Researcher: The target is a bacterial polymerase beta nucleotidyltransferase domain-containing protein: MPKFDHASVWAQILQDEPQLEFAVLVGSRAKGNARADSDWDIALQWFPNLDLLAVLAATETLRRKLALALHVSVDAIDLIELRRANLAMRASVAEEGIPLAGADSLAWAHFLRRTWRDLEDFYWDRQHAA

The starting antibody Fv is: VH: EVQLVQSGAEVKKPGSSVKVSCKASGGTFSNHVISWVRQAPGQGLEWMGGIIPVLDMINYAQKFQGRVTITADESTSTAYMELSSLRSEDTAVYYCARRTPNYRTVPIWGQGTLVTVSS VL: NFMLTQPHSVSESPGKTVTISCTRSSGDILAVLVYWYQQRPGSAPTTVIYRFNRRPSGVPDRFSGSIDSSSNSASLTISGLKTEDEADYYCQSGVLGYYAGVFGGGTKLTVL

The two are predicted to dock like this:
Amino acid sequence: MPKFDHASVWAQILQDEPQLEFAVLVGSRAKGNARADSDWDIALQWFPNLDLLAVLAATETLRRKLALALHVSVDAIDLIELRRANLAMRASVAEEGIPLAGADSLAWAHFLRRTWRDLEDFYWDRQHAA
Amino acid sequence: EVQLVQSGAEVKKPGSSVKVSCKASGGTFSNHVISWVRQAPGQGLEWMGGIIPVLDMINYAQKFQGRVTITADESTSTAYMELSSLRSEDTAVYYCARRTPNYRTVPIWGQGTLVTVSS
Amino acid sequence: NFMLTQPHSVSESPGKTVTISCTRSSGDILAVLVYWYQQRPGSAPTTVIYRFNRRPSGVPDRFSGSIDSSSNSASLTISGLKTEDEADYYCQSGVLGYYAGVFGGGTKLTVL
Repeated sequence: MPKFDHASVWAQILQDEPQLEFAVLVGSRAKGNARADSDWDIALQWFPNLDLLAVLAATETLRRKLALALHVSVDAIDLIELRRANLAMRASVAEEGIPLAGADSLAWAHFLRRTWRDLEDFYWDRQHAA
Repeated sequence: EVQLVQSGAEVKKPGSSVKVSCKASGGTFSNHVISWVRQAPGQGLEWMGGIIPVLDMINYAQKFQGRVTITADESTSTAYMELSSLRSEDTAVYYCARRTPNYRTVPIWGQGTLVTVSS
Repeated sequence: NFMLTQPHSVSESPGKTVTISCTRSSGDILAVLVYWYQQRPGSAPTTVIYRFNRRPSGVPDRFSGSIDSSSNSASLTISGLKTEDEADYYCQSGVLGYYAGVFGGGTKLTVL
């Protein structure tokens, strides 16, 4: 994954995660309206060949690393797996998210293009429904 | 609507530094990308670096590594680009541009700042 | 890193159609999103295409953007050319979140 020349330690944890295709900041902190006690909402996508147990283990390990680096409890870190996300969550990520890792990846580009296509189909169906 | 207003033209001597400002008005700044791009006379656009202020995440073009410093002040919605050890080939118009990291908004350009480096 | 290659110049008559190419030297064009900028002499650039194929408000629908993965390129197409379209055109691929922007070399469009 490409790295920033300067980034906060917590953001570098995401950039250094080897099995992560991409990670995106969402929620109030991405929109610029967070309070100091707001959760850290991070949407992410793991490599497709990880089994469920490996995904759960990697996710919990990542949560603890981020909580430590951000000096918050693990309960303040909300990690959202995008491979199973509905269109509403995908839309929030695509339209409002700030990519933290994997922004130059083919996986991220495909996620964006697929989500934008599905949103256009969704809005077209609403406009043409009788 | 959102505008990017840059500081005025500057004339500098070789070996000195220049600091150009870029103030966003009429909109949000902190969760956007502020990029710096220059254009030497008769030449194309050349990316220098960029910053996401809310995350203090910064990238520099390899060509400018060690000479360029990009910063932002969220309280004033102003980004800065400082270029040191100036040479005559650094004579250019310097632009800032703003866009969302997720491609949601249209990139908006500042008016440009002419920096002339001459003895 | 990679380069974006554009033709140095193109020309075409009013009312006709021109296509300006933007070819990525290495890596997949689908892994980046492409912006197109118009720059008239003495002016700052303005955006005519974002998200590879979207037009900002105020940009005529005769401007369109596309991607061709077989040639690893993006294209700007301007139909119904007008003399006011005479300008320099730049493509840029931007890495969302990293802003390591790569600009094409620019294309001078002449409308004869």

Modeller: Every structure and binding outcome here comes from computation, and nothing is measured.

Researcher: With each chain numbered sequentially, the first trial is heavy-chain R104Y in CDR-H3. Arg104 lies against target Glu95 and hydrogen-bonds to its backbone. What does tyrosine do?

Modeller: It is predicted to bind better, and this variant becomes the template. Tyr104 hydrogen-bonds to target Glu95 and rests against both it and Trp116. The ring probably helps by adding aromatic contact while the residue keeps a polar link.

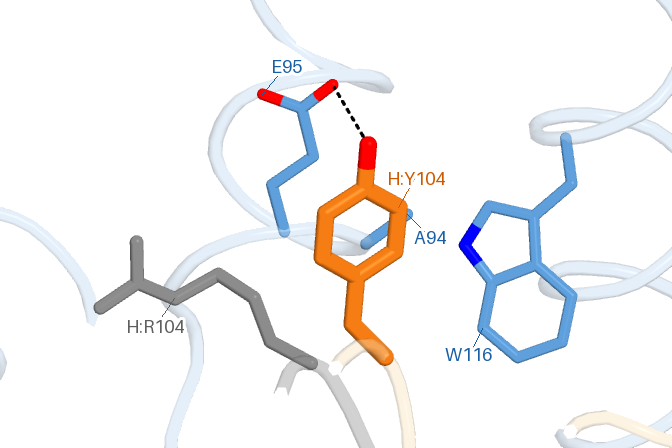
Heavy-chain R104Y, with the old side chain gray, the new one orange, and target Ala94, Glu95 and Trp116 blue. Each close-up shows one of several predicted models, with close polar atoms joined by dashes; a bond that most other predictions lack is treated as absent in the text.

Researcher: What about heavy-chain L55Y with light-chain A31V? Leu55 in CDR-H2 nestles among target Trp10, Leu25 and Ile98, while Ala31 in CDR-L1 touches target Leu106.

Modeller: Predicted affinity decreases sharply, and no reliable binding arrangement emerges. Tyrosine may be too large and polar for that hydrophobic patch, though valine could also be responsible.

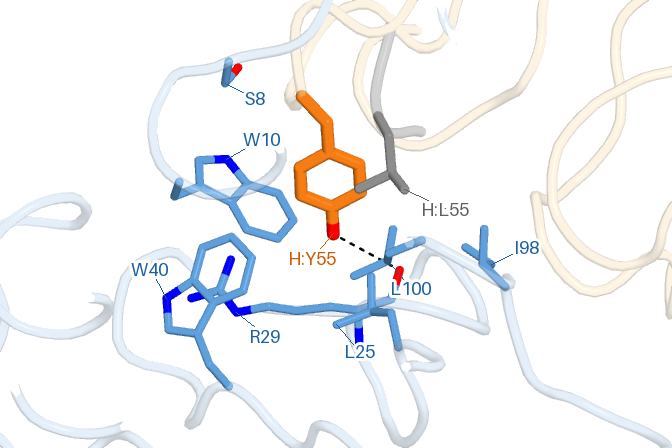
Heavy-chain L55Y near target Trp10, Leu25 and Ile98.

Researcher: Next come heavy-chain N31H and I58V with light-chain D28F. Asn31 bonds to the backbone of target Ala30 and touches Lys31. Ile58 pairs backbones with target Asp5 and His6, and Asp28 grazes target Leu106.

Modeller: This variant is predicted to bind far worse. Val58 preserves the pairing, but His31 lacks the Ala30 bond, Phe28 finds no lasting partner, and heavy-chain Asp56 loses its backbone bond to target His6. The missing hydrogen bonds may contribute.

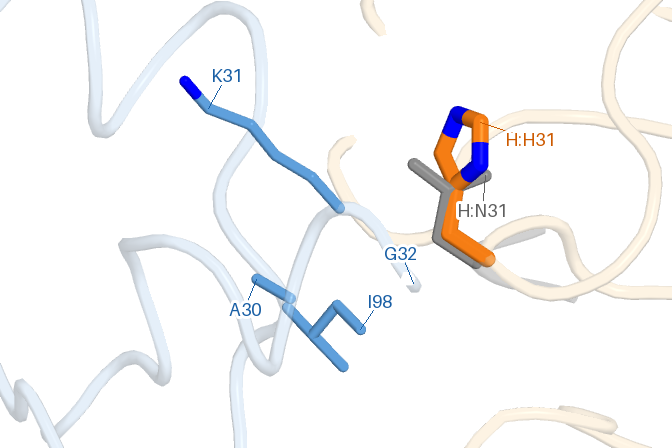
Heavy-chain N31H beside target Ala30 and Lys31.

Researcher: And heavy-chain I52D and D56E with light-chain D28I? Ile52 leans on target Ile98, the Asp56 backbone bonds to target His6, and Asp28 skims target Leu106.

Modeller: Together they are predicted to destabilize the complex greatly, leaving its geometry uncertain. A charge beside hydrophobic target Ile98 is a plausible cost, but its effect is not isolated.

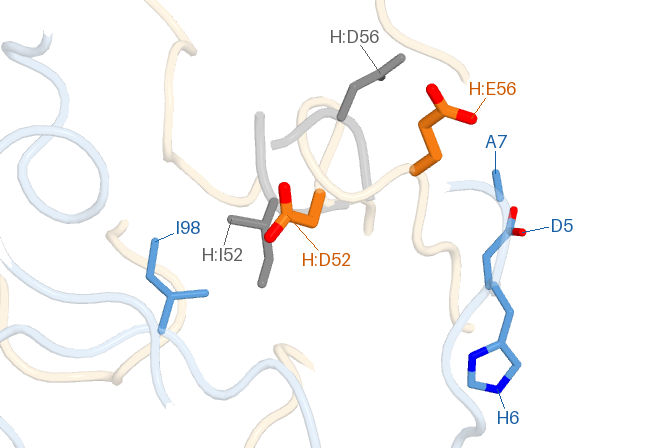
Heavy-chain I52D and D56E with target His6 and Ile98.

Researcher: How does heavy-chain Y104V fare alone, given that Tyr104 engages target Glu95 and Trp116?

Modeller: Predicted affinity decreases. Valine still touches Trp116 but gives up Glu95, whereas arginine engages only Glu95. Tyrosine's advantage therefore seems to lie in reaching both target residues.

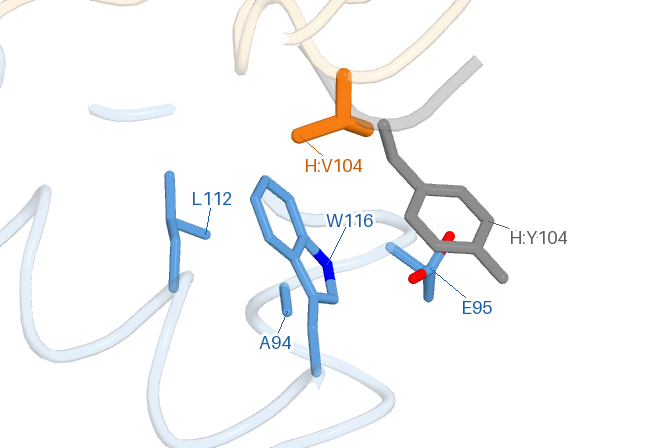
Heavy-chain Y104V near target Glu95 and Trp116.

Researcher: Consider light-chain L30W and R51S. The Leu30 backbone hydrogen-bonds to target Arg113, and Arg51 in CDR-L2 lies against target Trp116.

Modeller: The pair is predicted to diminish binding severely, and the antibody cannot be placed with confidence. Tryptophan might crowd its loop, or serine might cover too little of target Trp116.

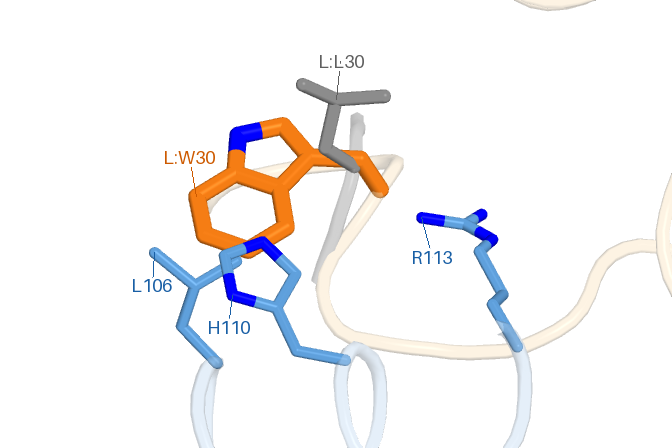
Light-chain L30W, overlaid on the template's pose, near target Leu106, His110 and Arg113.

Researcher: What of heavy-chain Y103G with light-chain A31S? Tyr103 only brushes target Trp116, and Ala31 sits against target Leu106.

Modeller: They are predicted to boost binding, and both enter the template. Their own contacts change little, but light-chain Phe52 gains target Trp116 and light-chain Val95 gains target Ala103, while some hydrogen bonds elsewhere disappear. Glycine may let CDR-H3 settle more comfortably, although this trial cannot separate the substitutions.

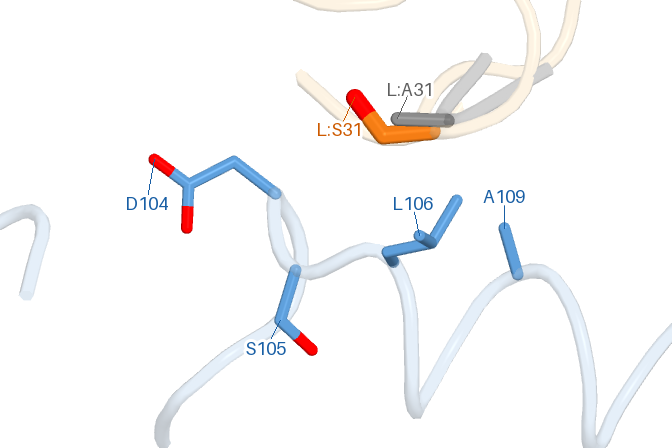
Light-chain A31S beside target Asp104 and Leu106.

Researcher: Now take heavy-chain I58Q and Y104R. Ile58 pairs backbones with target Asp5 and His6, and Tyr104 spans target Glu95 and Trp116.

Modeller: The result is predicted to bind much worse. Gln58 keeps the pairing, but Arg104 loses Trp116, and heavy-chain Asn102 loses its bonds to the backbone of target Val93 and Gly97. That fits the earlier preference for tyrosine, without clearing glutamine.

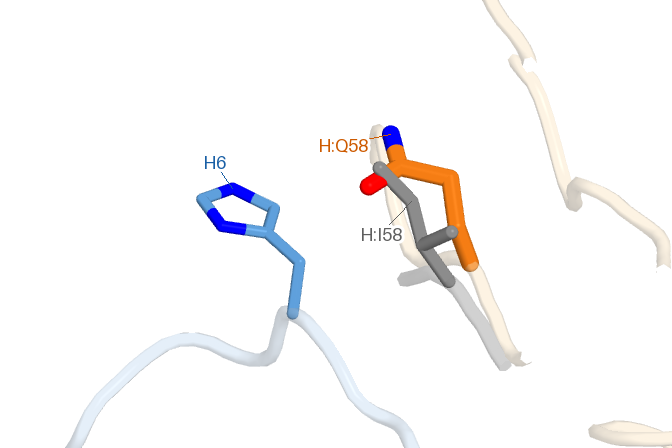
Heavy-chain I58Q beside target His6.

Researcher: Another trial combines heavy-chain P101S and Y104R with light-chain S31L. On the target, Pro101 touches Ile98, Tyr104 meets Glu95 and Trp116, and Ser31 touches Leu106.

Modeller: Predicted affinity decreases steeply, with no trustworthy structure to read. Besides the loss of tyrosine, removing proline may loosen CDR-H3, and leucine may crowd CDR-L1.

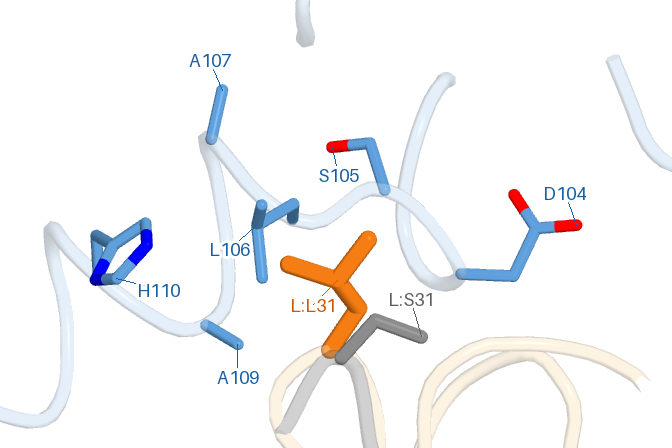
Light-chain S31L, overlaid on the template's pose, near target Asp104, Leu106 and Ala109.

Researcher: What happens with heavy-chain D56F and Y104K plus light-chain L96I? Asp56 hydrogen-bonds to target His6, Tyr104 bridges target Glu95 and Trp116, and Leu96 in CDR-L3 grazes target Ala103.

Modeller: They are predicted to destabilize the complex substantially. Phe56 loses the His6 bond, Lys104 merely rests against Glu95, and Ile96 skims target Pro99 and Ala103. The heavy-chain losses look the likelier cause, since both positions surrender hydrogen bonds and close contact.

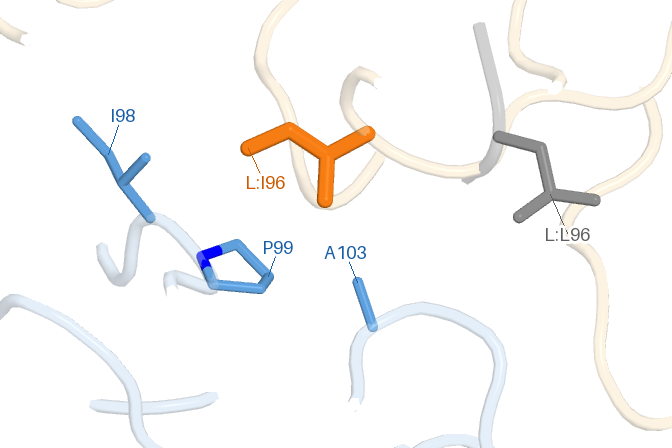
Light-chain L96I near target Pro99 and Ala103, with the old binder overlaid on the new pose.

Researcher: And light-chain S31A alone, where serine touches target Leu106?

Modeller: Predicted affinity is essentially unchanged, so the template keeps serine. Alanine makes the same contact, suggesting that either small residue suits this site and that the earlier gain comes mainly from heavy-chain Y103G.

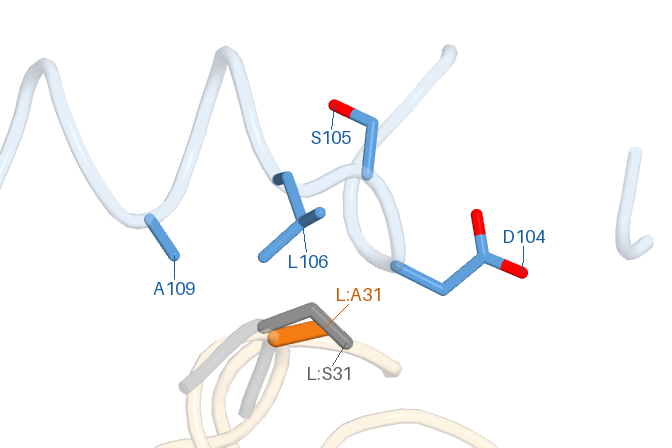
Light-chain S31A beside target Asp104 and Leu106.

Researcher: How about heavy-chain I52T with light-chain R51S? Ile52 contacts target Ile98, and Arg51 contacts target Trp116.

Modeller: This pair is predicted to bind far worse. Thr52 hardly reaches Ile98, and although Ser51 still meets Trp116, light-chain Arg54 loses its salt bridge to target Glu120. Both the thinner hydrophobic contact and the lost charge pair could matter.

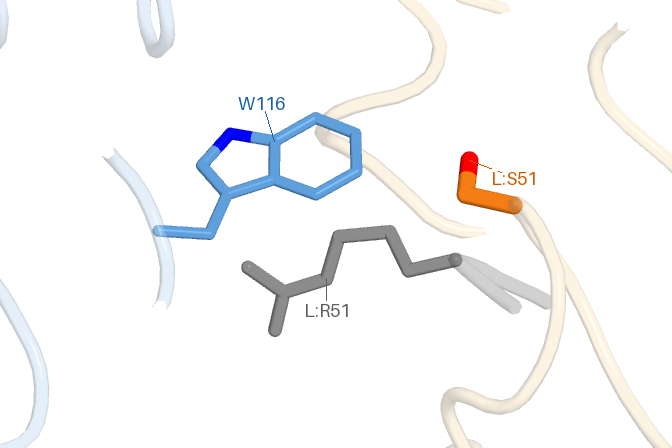
Light-chain R51S beside target Trp116.

Researcher: Next is heavy-chain G103Y with light-chain V95W. Gly103 brushes target Trp116, while Val95 rests on target Ala103.

Modeller: The combination is predicted to diminish binding. Trp95 meets target Pro2 and Asp104 instead, Tyr103 still only brushes Trp116, and new contacts appear elsewhere. The contacts do not explain the decline, though it fits a preference for glycine at heavy-chain 103.

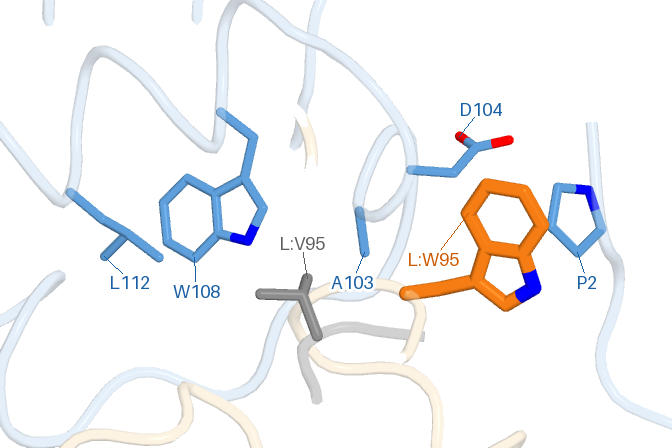
Light-chain V95W near target Pro2, Ala103 and Asp104.

Researcher: What does heavy-chain N59P do? Asn59 bonds to the backbone of target Lys3 and lies against Phe4.

Modeller: It is predicted to destabilize the complex. Proline keeps the Phe4 contact but cannot donate a hydrogen bond. Heavy-chain Ile52, Asp56 and Met57 also lose contacts, suggesting that its rigid ring disturbs CDR-H2 more widely.

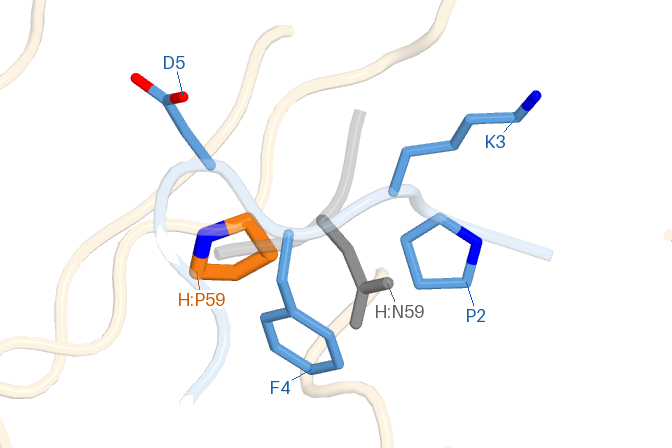
Heavy-chain N59P beside target Lys3, Phe4 and Asp5.

Researcher: And heavy-chain N102F with G103I? Asn102 hydrogen-bonds to the target backbone at Val93, Ala94 and Gly97, and Gly103 grazes target Trp116.

Modeller: Predicted affinity decreases greatly, and no dependable pose results. Phenylalanine cannot replace the amide's hydrogen bonds, and branched isoleucine may strain the loop, so either could be at fault.

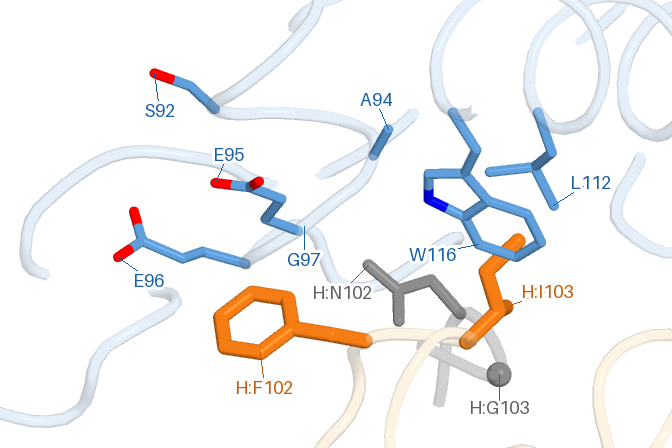
Heavy-chain N102F and G103I, overlaid on the template's pose, near target Ala94, Gly97 and Trp116.

Researcher: Consider heavy-chain D56H with light-chain S31M. Asp56 touches and hydrogen-bonds to target His6, and Ser31 adjoins target Leu106.

Modeller: The variant is predicted to bind much worse, with its placement unresolved. Histidine may disrupt the His6 interaction. Methionine may be too large at light-chain 31, like valine and leucine, but none of them is tried alone.

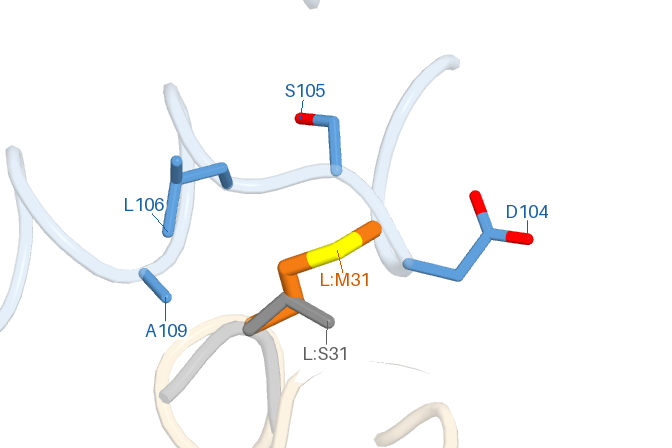
Light-chain S31M near target Asp104, Leu106 and Ala109.

Researcher: What about heavy-chain T100S with light-chain V32L and L96I? Thr100 has no persistent target contact, Val32 skims target Ala109, and Leu96 skims target Ala103.

Modeller: They are predicted to stabilize the complex, and all join the template. Ile96 rests on target Pro99, Leu32 brushes target Arg113, and Ser100 still lacks a steady partner. Heavy-chain Asn102 gains contact with target Trp108, while heavy-chain Asn59 trades target Phe4 for a bond to Asp5. A subtle improvement in loop fit seems likely, though no single substitution can take the credit.

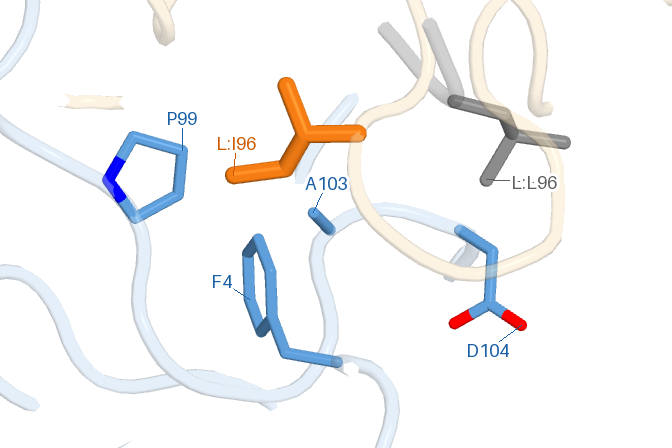
Light-chain L96I near target Phe4, Pro99 and Ala103.

Researcher: Which design is best overall?

Modeller: That template is predicted to bind far better than the start, with a confidently modelled interface. It carries heavy-chain T100S, Y103G and R104Y and light-chain A31S, V32L and L96I: VH: EVQLVQSGAEVKKPGSSVKVSCKASGGTFSNHVISWVRQAPGQGLEWMGGIIPVLDMINYAQKFQGRVTITADESTSTAYMELSSLRSEDTAVYYCARRSPNGYTVPIWGQGTLVTVSS VL: NFMLTQPHSVSESPGKTVTISCTRSSGDILSLLVYWYQQRPGSAPTTVIYRFNRRPSGVPDRFSGSIDSSSNSASLTISGLKTEDEADYYCQSGVIGYYAGVFGGGTKLTVL

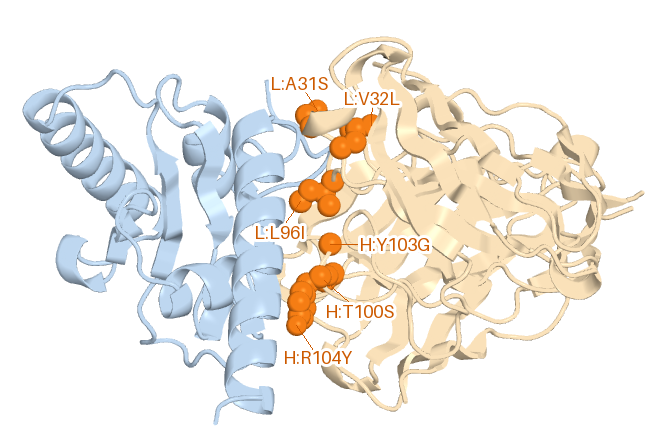
The final complex, with the target pale blue, the binder pale orange and the substituted side chains as orange spheres.

Researcher: So what does this target want from a binder?

Modeller: In heavy-chain CDR-H3, the predictions favor Tyr104, whose ring and hydroxyl suit target Trp116 and Glu95. Less directly, they favor a minimal Gly103 and the amide of Asn102 against the target backbone. Hydrophobic heavy-chain Ile52, Leu55 and Pro101 surround target Ile98, while heavy-chain residues 56 to 60 hold target Phe4 through Ala7 with backbone pairing, polar Asp56 and Asn59, and hydrophobic Met57.

On the light-chain side, they favor alanine or serine at 31, beside target Leu106. Light-chain Leu33, Arg51 and Phe52 supply broad side chains around target Trp116, and light-chain Arg54 supplies a positive charge for target Glu120.

The clearest things to avoid are proline at heavy-chain 59 and valine or arginine at heavy-chain 104. From combined substitutions only, the predictions also disfavor polar residues around target Ile98, replacing heavy-chain Asp56, and bulk at light-chain 31 or heavy-chain 102 and 103.